# A nanobody against a nucleotidyltransferase domain, swap by swap

The target is a nucleotidyltransferase domain-containing protein from the Bacteroidota/Chlorobiota group: MVKRHNRAILIAKKYIDHLRKNNIKVEKAYLYGSYANGRAHKDSDIDIVVVSSEFKGSRYDESVRLAKLRRPINLHISPLAYNPKDFTKQNLIPYEAMTNGIRIA

The starting nanobody is: QVQLVESGGGLVQPGRSLRLSCAASGYTISTEYVAWYRQAPGKQRELVASIFPNGKGKYADSVKGRFTISRDNGKNTVYLQMNSLKPEDTAVYYCNVVVENYWGQGTQVTVSS

Co-folded model of the target and the binder:
């Protein structure tokens, strides 16, 4: 149980490093959801929000681009792209990440 | 500069208790994911417990029910309460801020008759 959550944090860090090696400017990143609050199980997604000023397209399109890069790291990674202008506590996911998440970048 | 300092270790008899502290300076750990590891002579370092930003603790099976991790937001400190200590708990105990990979110097715990 403790190992599952610790491992997810390390996987998330490895994913961020992989994104940076693929020329994505990661300005901030947070682990959120069940792995950030200690309630994850073996089938839980590894929920990661990635913040970059380079994400100028739709959140959907940018998040799909991030998801394509998860393959060599872990297929349970569920990434979500945010531009800094939208990464505010007025939005649900940014609020959750900033309040209850684990900052990983 | 960032510093983690473990304290509270010592020599105790089996069945007794110790409370370890991990105090941070130069970095705020009150809302961080923090882990306690231990390493016995000749063995690999093992994860013992961790505390999440929401205050929830998770534990290795070998210590569950005996150890409790907690934090004091006002003192920038994480604690490990170790009850019902056994000789196999003998190790150097380290705290770790997992995301930044900050480590303390460790504190020795020896459980012996």
């Amino acid at each position: 149980m403790v190992k599952r959550h610790n491992r997810a944090i390390l996987i998330a860090k490895k994913y961020i490093d992989h994104l940076r090696k693929n020329n994505i400017k990661v300005e901030k990143a947070y682990l959120y959801g069940s792995y950030a609050n200690g309630r994850a199980h073996k089938d839980s997604d590894i929920d990661i929000v990635v913040v970059s000023s380079e994400f100028k397209g739709s959140r959907y399109d940018e998040s799909v681009r991030l998801a394509k890069l998860r393959r060599p790291i872990n297929l349970h990674i569920s990434p979500l792209a945010y531009n800094p202008k939208d990464f505010t506590k007025q939005n649900l996911i940014p609020y959750e990440a900033m309040t209850n998440g684990i900052r990983i970048a | 500069q960032v510093q983690l300092v473990e304290s509270g270790g010592g020599l105790v008899q089996p069945g007794r208790s110790l409370r370890l502290s991990c105090a941070a300076s130069g970095y705020t750990i009150s809302t961080e994911y923090v882990a306690w590891y231990r390493q016995a002579p000749g063995k690999q370092r093992e994860l013992v417990a961790s505390i999440f930003p929401n205050g929830k603790g998770k534990y290795a099976d070998s210590v569950k029910g005996r150890f409790t991790i907690s934090r004091d937001n006002g003192k920038n400190t994480v604690y490990l309460q170790m009850n019902s200590l056994k000789p196999e708990d003998t190790a150097v105990y380290y705290c770790n801020v997992v995301v930044e990979n900050y480590w303390g110097q460790g504190t020795q715990v020896t459980v012996s008759s």

The site spans the target's N-terminal helix (Asn6, Ile9, Lys13), the stretch from Ala36 to Gly38, and a C-terminal strand (Ile102, Ile104). The binder meets it with all three CDR loops and some framework. Numbering runs sequentially along each chain, without an antibody numbering scheme.

Every structure and outcome here is computed, not measured. Each mutant is built on, and compared with, the best design so far.

## CDR2 and its neighbors

What does Pro53Ile do in the binder's CDR2? Predicted binding is reduced. Proline rests against the target's Ile102, whereas isoleucine only grazes Thr99, Asn100 and Gly101, and the binder's Asn54 stops packing against target Asn37. The rigid proline ring may help shape the loop.

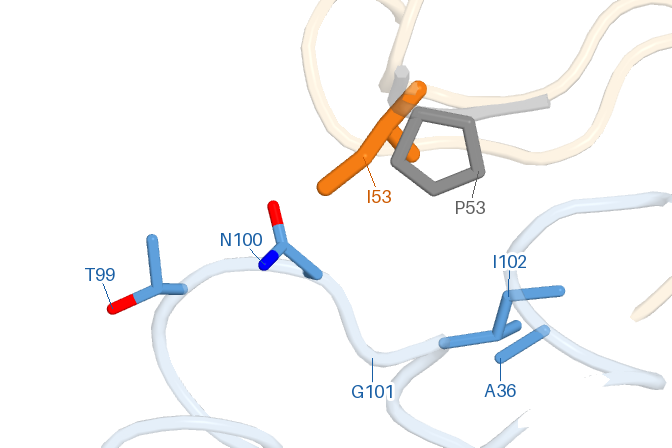
Pro53Ile near target Gly101 and Ile102, with the old side chain gray, the new one orange and target residues blue. Dashes in these pictures mark polar contacts in a single prediction; some don't hold up in repeat predictions, and the text doesn't count them.

How about Ser50Trp in CDR2 with Val99Thr in CDR3? The predicted effect is strongly negative, and the binder has no reliable placement. Ser50 only brushes the target's Val2, while Val99 lies against Ile104 and hydrogen-bonds to Lys13 through its backbone. Added bulk or added polarity could be responsible.

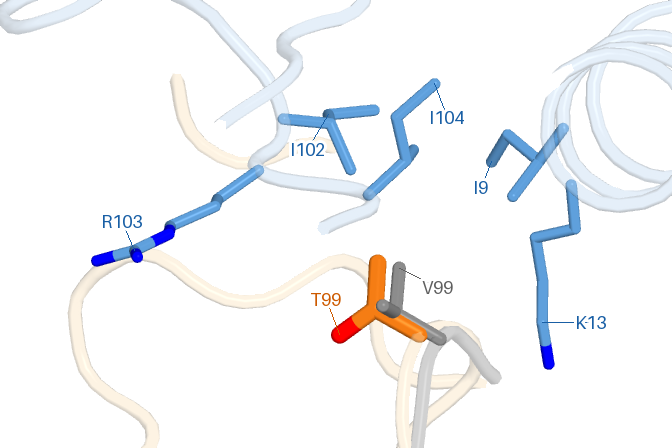
Val99Thr, overlaid on the earlier pose, near target Lys13 and Ile104.

What follows from Phe52Ala and Lys56Asn, both in CDR2? This mutant is far less likely to bind, by the model, and its position is uncertain. The Phe52 ring covers the target's His5, Ala36, Asn37 and Gly38, which alanine is too small to do. Lys56 also touches Gly38, and the pairing prevents blaming either swap alone.

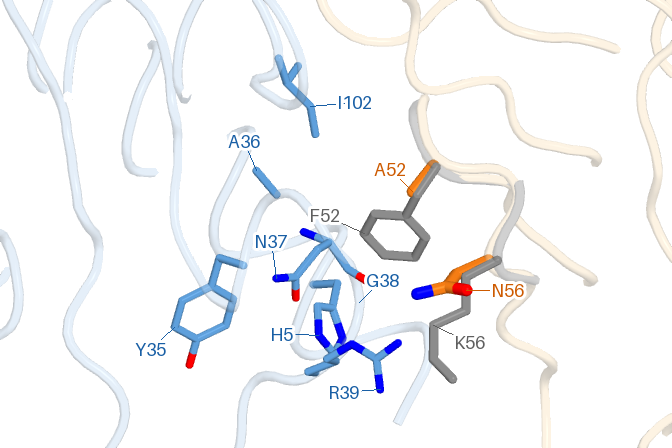
Phe52Ala and Lys56Asn, overlaid on the earlier pose, near target His5 and Ala36 to Arg39.

And Ser50Leu by itself? Predicted binding is sharply reduced, with no dependable complex. Serine hardly meets the target's Val2, but light contact need not mean spare room. Together with the tryptophan mutant, this suggests that position 50 is too cramped for large side chains.

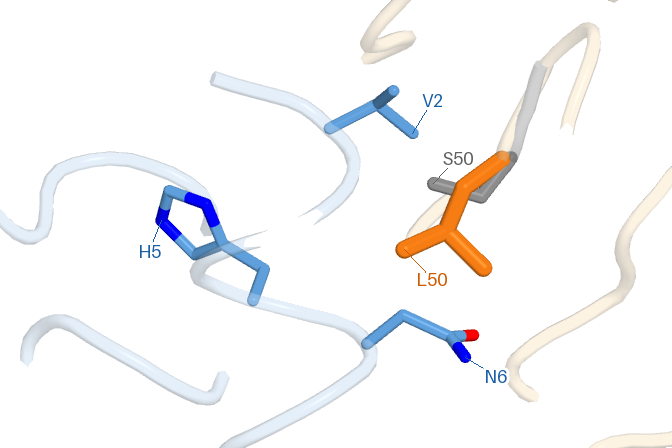
Ser50Leu, overlaid on the earlier pose, near target Val2, His5 and Asn6.

## Along the target's N-terminal helix

What happens with Lys58Thr in CDR2 and Val98Thr in CDR3? Predicted binding is improved. Thr58 keeps lysine's contact with the target's Val2 but gives up a hydrogen bond to the Gly38 backbone. Where Val98 only skims the helix, Thr98 settles against Ile9 and makes a backbone hydrogen bond to Lys13. Either swap could be behind the gain, and both are carried forward.

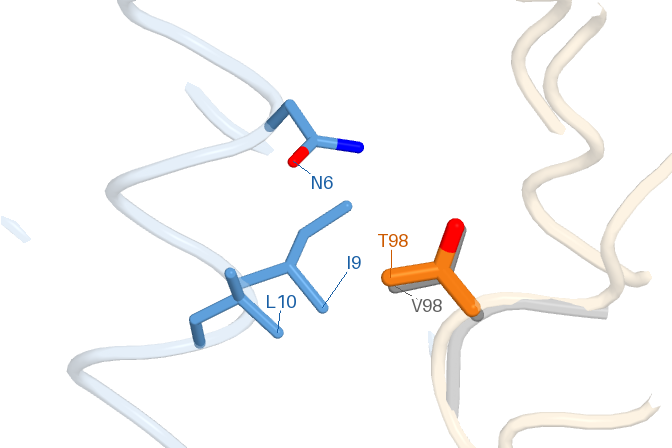
Val98Thr beside target Asn6, Ile9 and Leu10.

How does Ala35Tyr fare in CDR1? The predicted effect is strongly negative, and no convincing arrangement emerges. Alanine just reaches the target's Asn6, a residue the binder's Tyr33 already engages. Another aromatic ring probably crowds this spot.

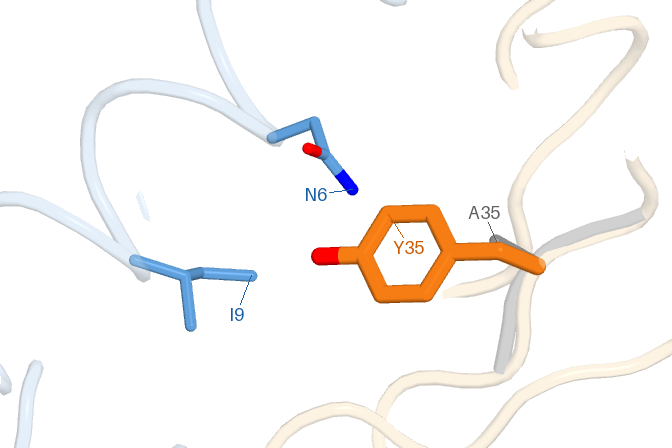
Ala35Tyr, overlaid on the earlier pose, near target Asn6 and Ile9.

What about Tyr33Arg in CDR1 plus Thr58Asp in CDR2? The model finds binding much less likely and cannot place the binder with confidence. Tyr33 hydrogen-bonds to the target's Asn6 and lies against Ile9 and Ile102, while Thr58 touches Val2. Both swaps put charge beside nonpolar side chains, so either could be costly.

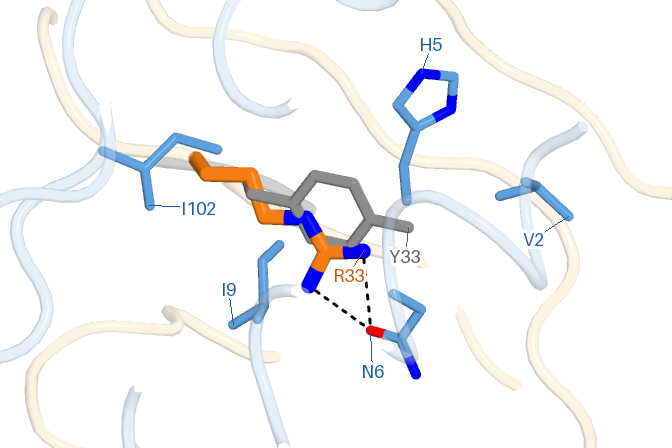
Tyr33Arg among target Asn6, Ile9 and Ile102.

## CDR2, from target Gly38 to Val2

What does Lys56Ala do? The mutant is more likely to bind, by the model, and becomes the best design so far. Lysine's contact with the target's Gly38 gives way to a faint touch on Asn37, and the binder's Asn54 loses its hydrogen bond to the Asn37 backbone. Those losses do not explain a gain. In the starting design Lys56 sits near the target's Arg39, so relief of charge repulsion is a plausible reason.

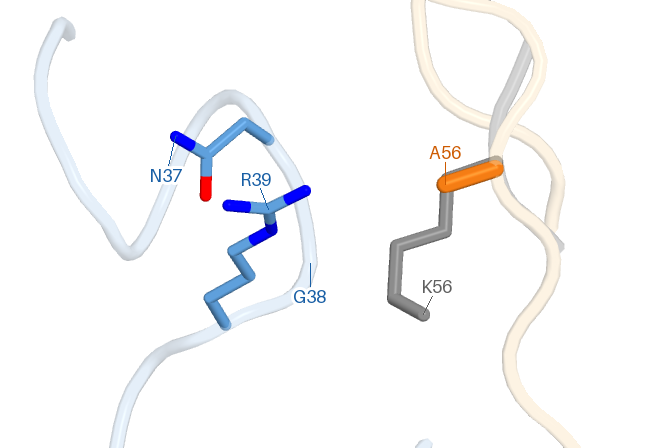
Lys56Ala near target Asn37, Gly38 and Arg39.

What comes of Phe52Ser? Predicted binding is greatly reduced, and the binder's placement becomes unreliable. A small polar side chain presumably cannot replace a ring spread across the target's His5 and Ala36 to Gly38. This time the loss traces to position 52 alone.

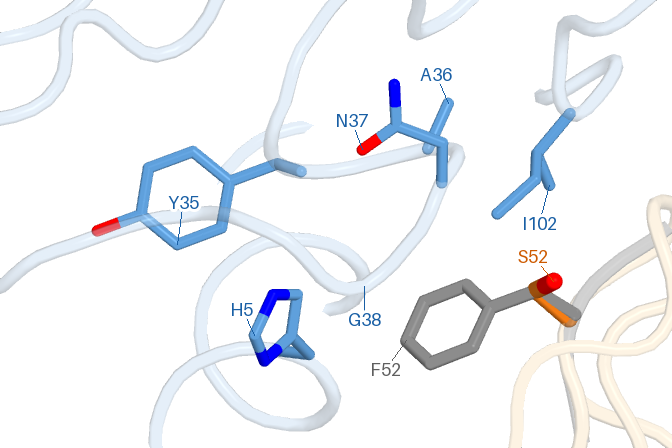
Phe52Ser, overlaid on the earlier pose, near target His5 and Ala36 to Gly38.

And next door, Pro53Trp? The predicted effect is heavily negative, with no trustworthy fit to the target. Compact proline nestles against the target's Ile102. Tryptophan needs far more space and, like isoleucine, releases proline's restraint on the backbone, and either change may matter.

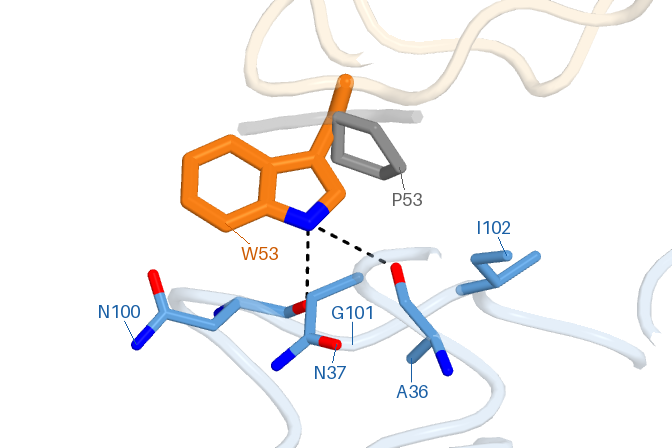
Pro53Trp near target Asn37, Gly101 and Ile102.

What is the effect of Tyr59Phe, at the end of CDR2? Predicted binding is improved, and the swap is kept. It removes only a hydroxyl group, and both rings make just glancing contact with the target's Val2. The contacts leave this gain unexplained.

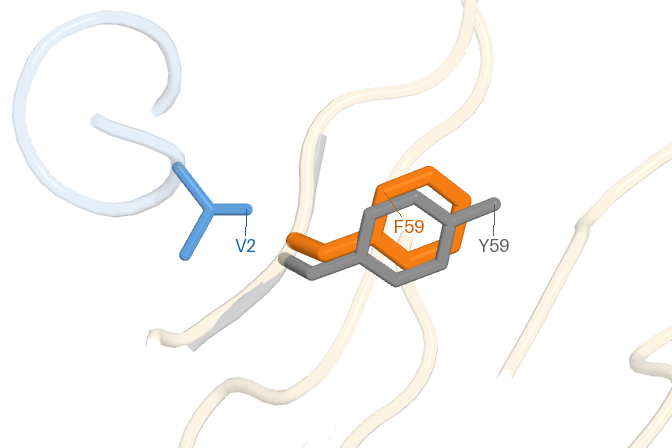
Tyr59Phe near target Val2.

How does Phe52Ile do? By the model it is far less likely to bind, and no clear binding position is found. Isoleucine is hydrophobic but branched, without the flat face that phenylalanine lays over the target's His5 and Ala36 to Gly38. Shape appears to matter as well as hydrophobicity.

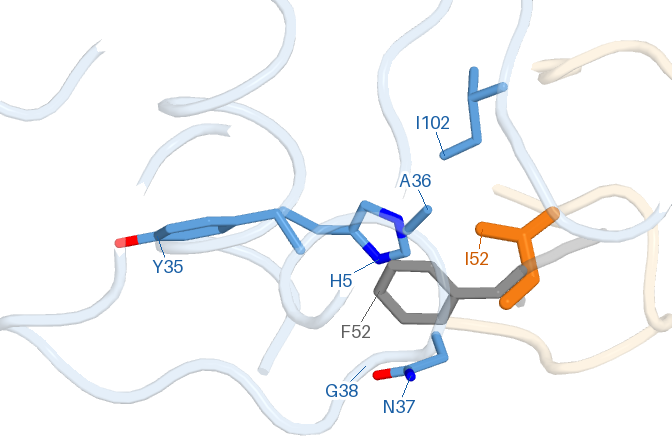
Phe52Ile near target His5 and Ala36 to Gly38.

## The CDR loops around target His5 and Asn6

What if Thr98Val restores the original CDR3 residue? The predicted effect is negative. In the best design so far, Thr98 hydrogen-bonds to the target's Asn6 and lies against Ile9 and Leu10. Valine keeps the Ile9 contact but loses the other two. It adds a backbone hydrogen bond to Lys13, and the binder's Val99 reaches target Arg103, yet these do not compensate. The two side chains are similar in shape, so threonine's hydroxyl likely makes the difference.

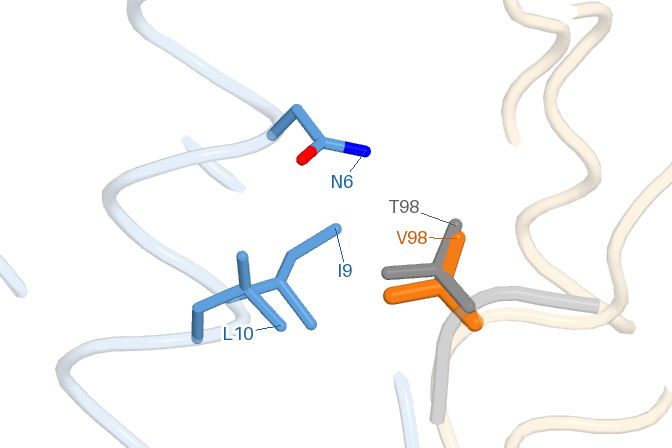
Thr98Val beside target Asn6, Ile9 and Leu10.

What does Phe52Glu bring? Predicted binding is steeply reduced, and the complex is poorly defined. Glutamate gives up the ring's contact with the target's His5 and Ala36 to Gly38, and burying its charge there would probably be expensive.

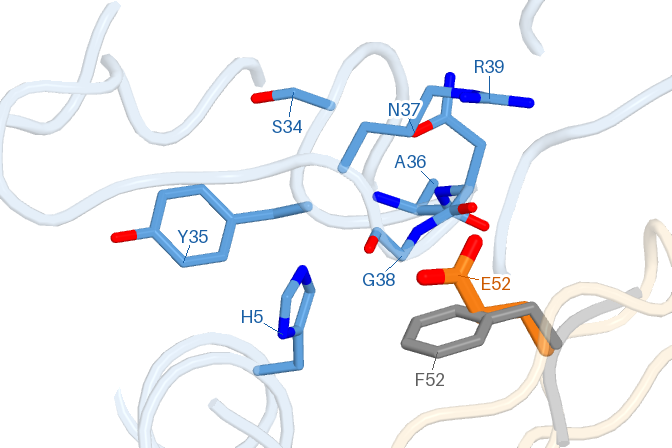
Phe52Glu, overlaid on the earlier pose, near target His5 and Ala36 to Arg39.

How do Tyr33Arg and Thr98Tyr work together? The mutant is much less likely to bind, by the model, which settles on no reliable arrangement. The swaps replace both binder side chains that hydrogen-bond to the target's Asn6 and rest on Ile9. Arg33 has now appeared in two poor mutants, though never alone, and the bulk of Tyr98 could also contribute.

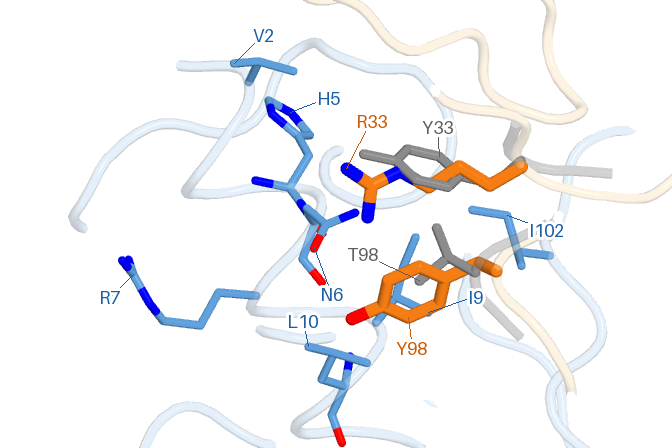
Thr98Tyr and Tyr33Arg, overlaid on the earlier pose, near target Asn6, Ile9 and Leu10.

What about Phe52Asp with Phe59Asn? The predicted effect is severely negative, leaving the binder's position in doubt. Phe52 covers the target's His5 and Ala36 to Gly38, while Phe59 only brushes Val2. The single swaps at 52 make aspartate the likelier cause, but Asn59 is not tested separately.

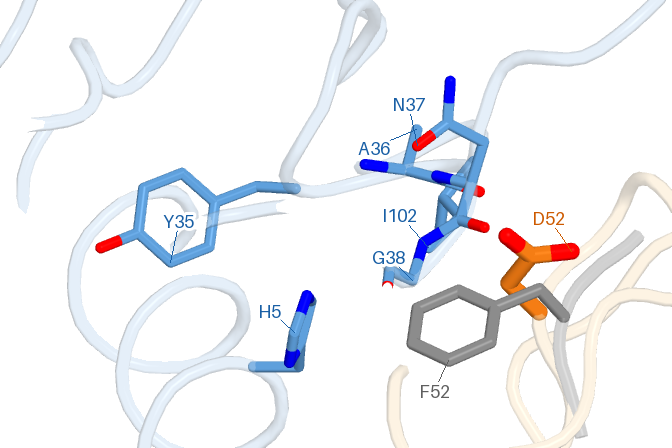
Phe52Asp, overlaid on the earlier pose, near target His5 and Ala36 to Gly38.

## CDR2 beside target Ile102

What happens with Pro53Thr? Predicted binding is reduced. Threonine trades proline's contact with the target's Ile102 for contact with Asn100 and a hydrogen bond to the Gly101 backbone. Meanwhile, the binder's Thr98 loses its hydrogen bond to target Asn6. A new bond in one place can evidently come with a loss elsewhere.

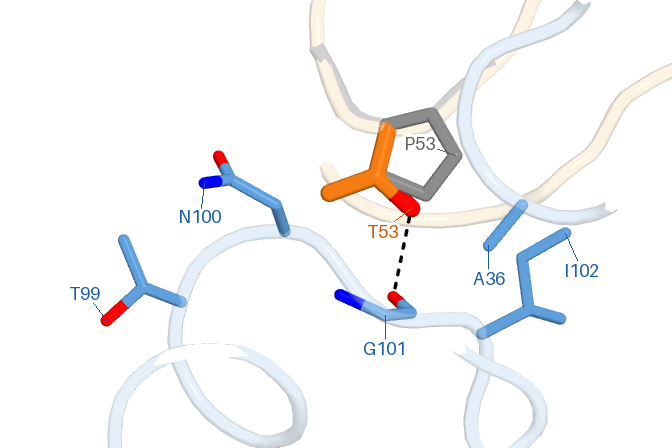
Pro53Thr near target Asn100, Gly101 and Ile102.

And Phe52Tyr, which adds a hydroxyl? By the model, binding is far less likely. Tyrosine keeps the contacts with the target's His5 and Ala36 to Gly38 and also reaches Ile102, but the binder's Thr98 comes off target Ile9. The hydroxyl may disturb a close fit, though the contacts hardly account for so large a drop.

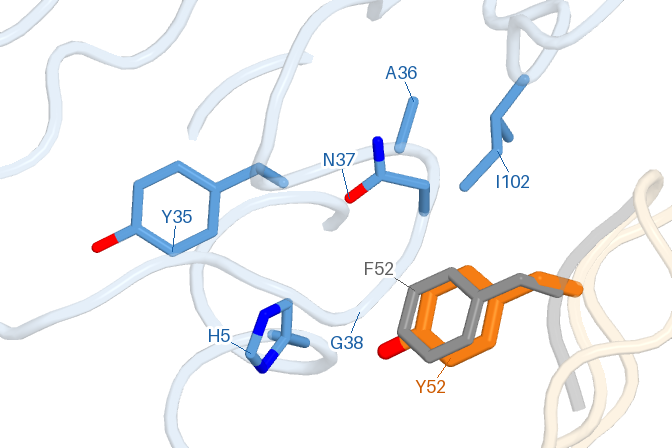
Phe52Tyr near target His5, Ala36 to Gly38 and Ile102.

## The whole interface

The best design overall carries Lys56Ala, Lys58Thr, Tyr59Phe and Val98Thr. It is far more likely to bind than the starting nanobody, by the model, and its interface is predicted with confidence.

Its sequence is: QVQLVESGGGLVQPGRSLRLSCAASGYTISTEYVAWYRQAPGKQRELVASIFPNGAGTFADSVKGRFTISRDNGKNTVYLQMNSLKPEDTAVYYCNVTVENYWGQGTQVTVSS

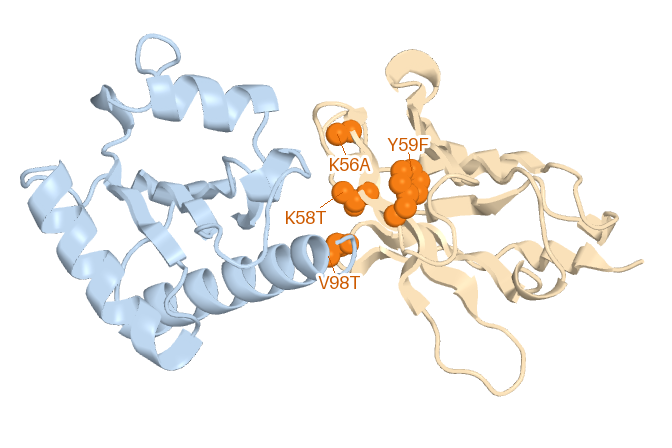
The final complex, with the target pale blue, the binder pale orange and side chains that differ from the start as orange spheres.

Against this target, the predictions favor phenylalanine at binder position 52, lying over target His5 and Ala36 to Gly38, and proline at 53, against Ile102. On the helix they favor Tyr33 and Thr98, which combine hydrogen bonds to target Asn6 with nonpolar contact on Ile9, although Tyr33 is only ever changed alongside another residue. The binder's Val99 holds target Lys13 and Ile104, while Leu47 and Thr58 cover the area around target Val2.

At the edge, the predictions prefer alanine to lysine at binder position 56 and phenylalanine to tyrosine at 59. They argue against bulk at 35 and 50, against replacing Pro53, and against every substitute tried for Phe52, even tyrosine.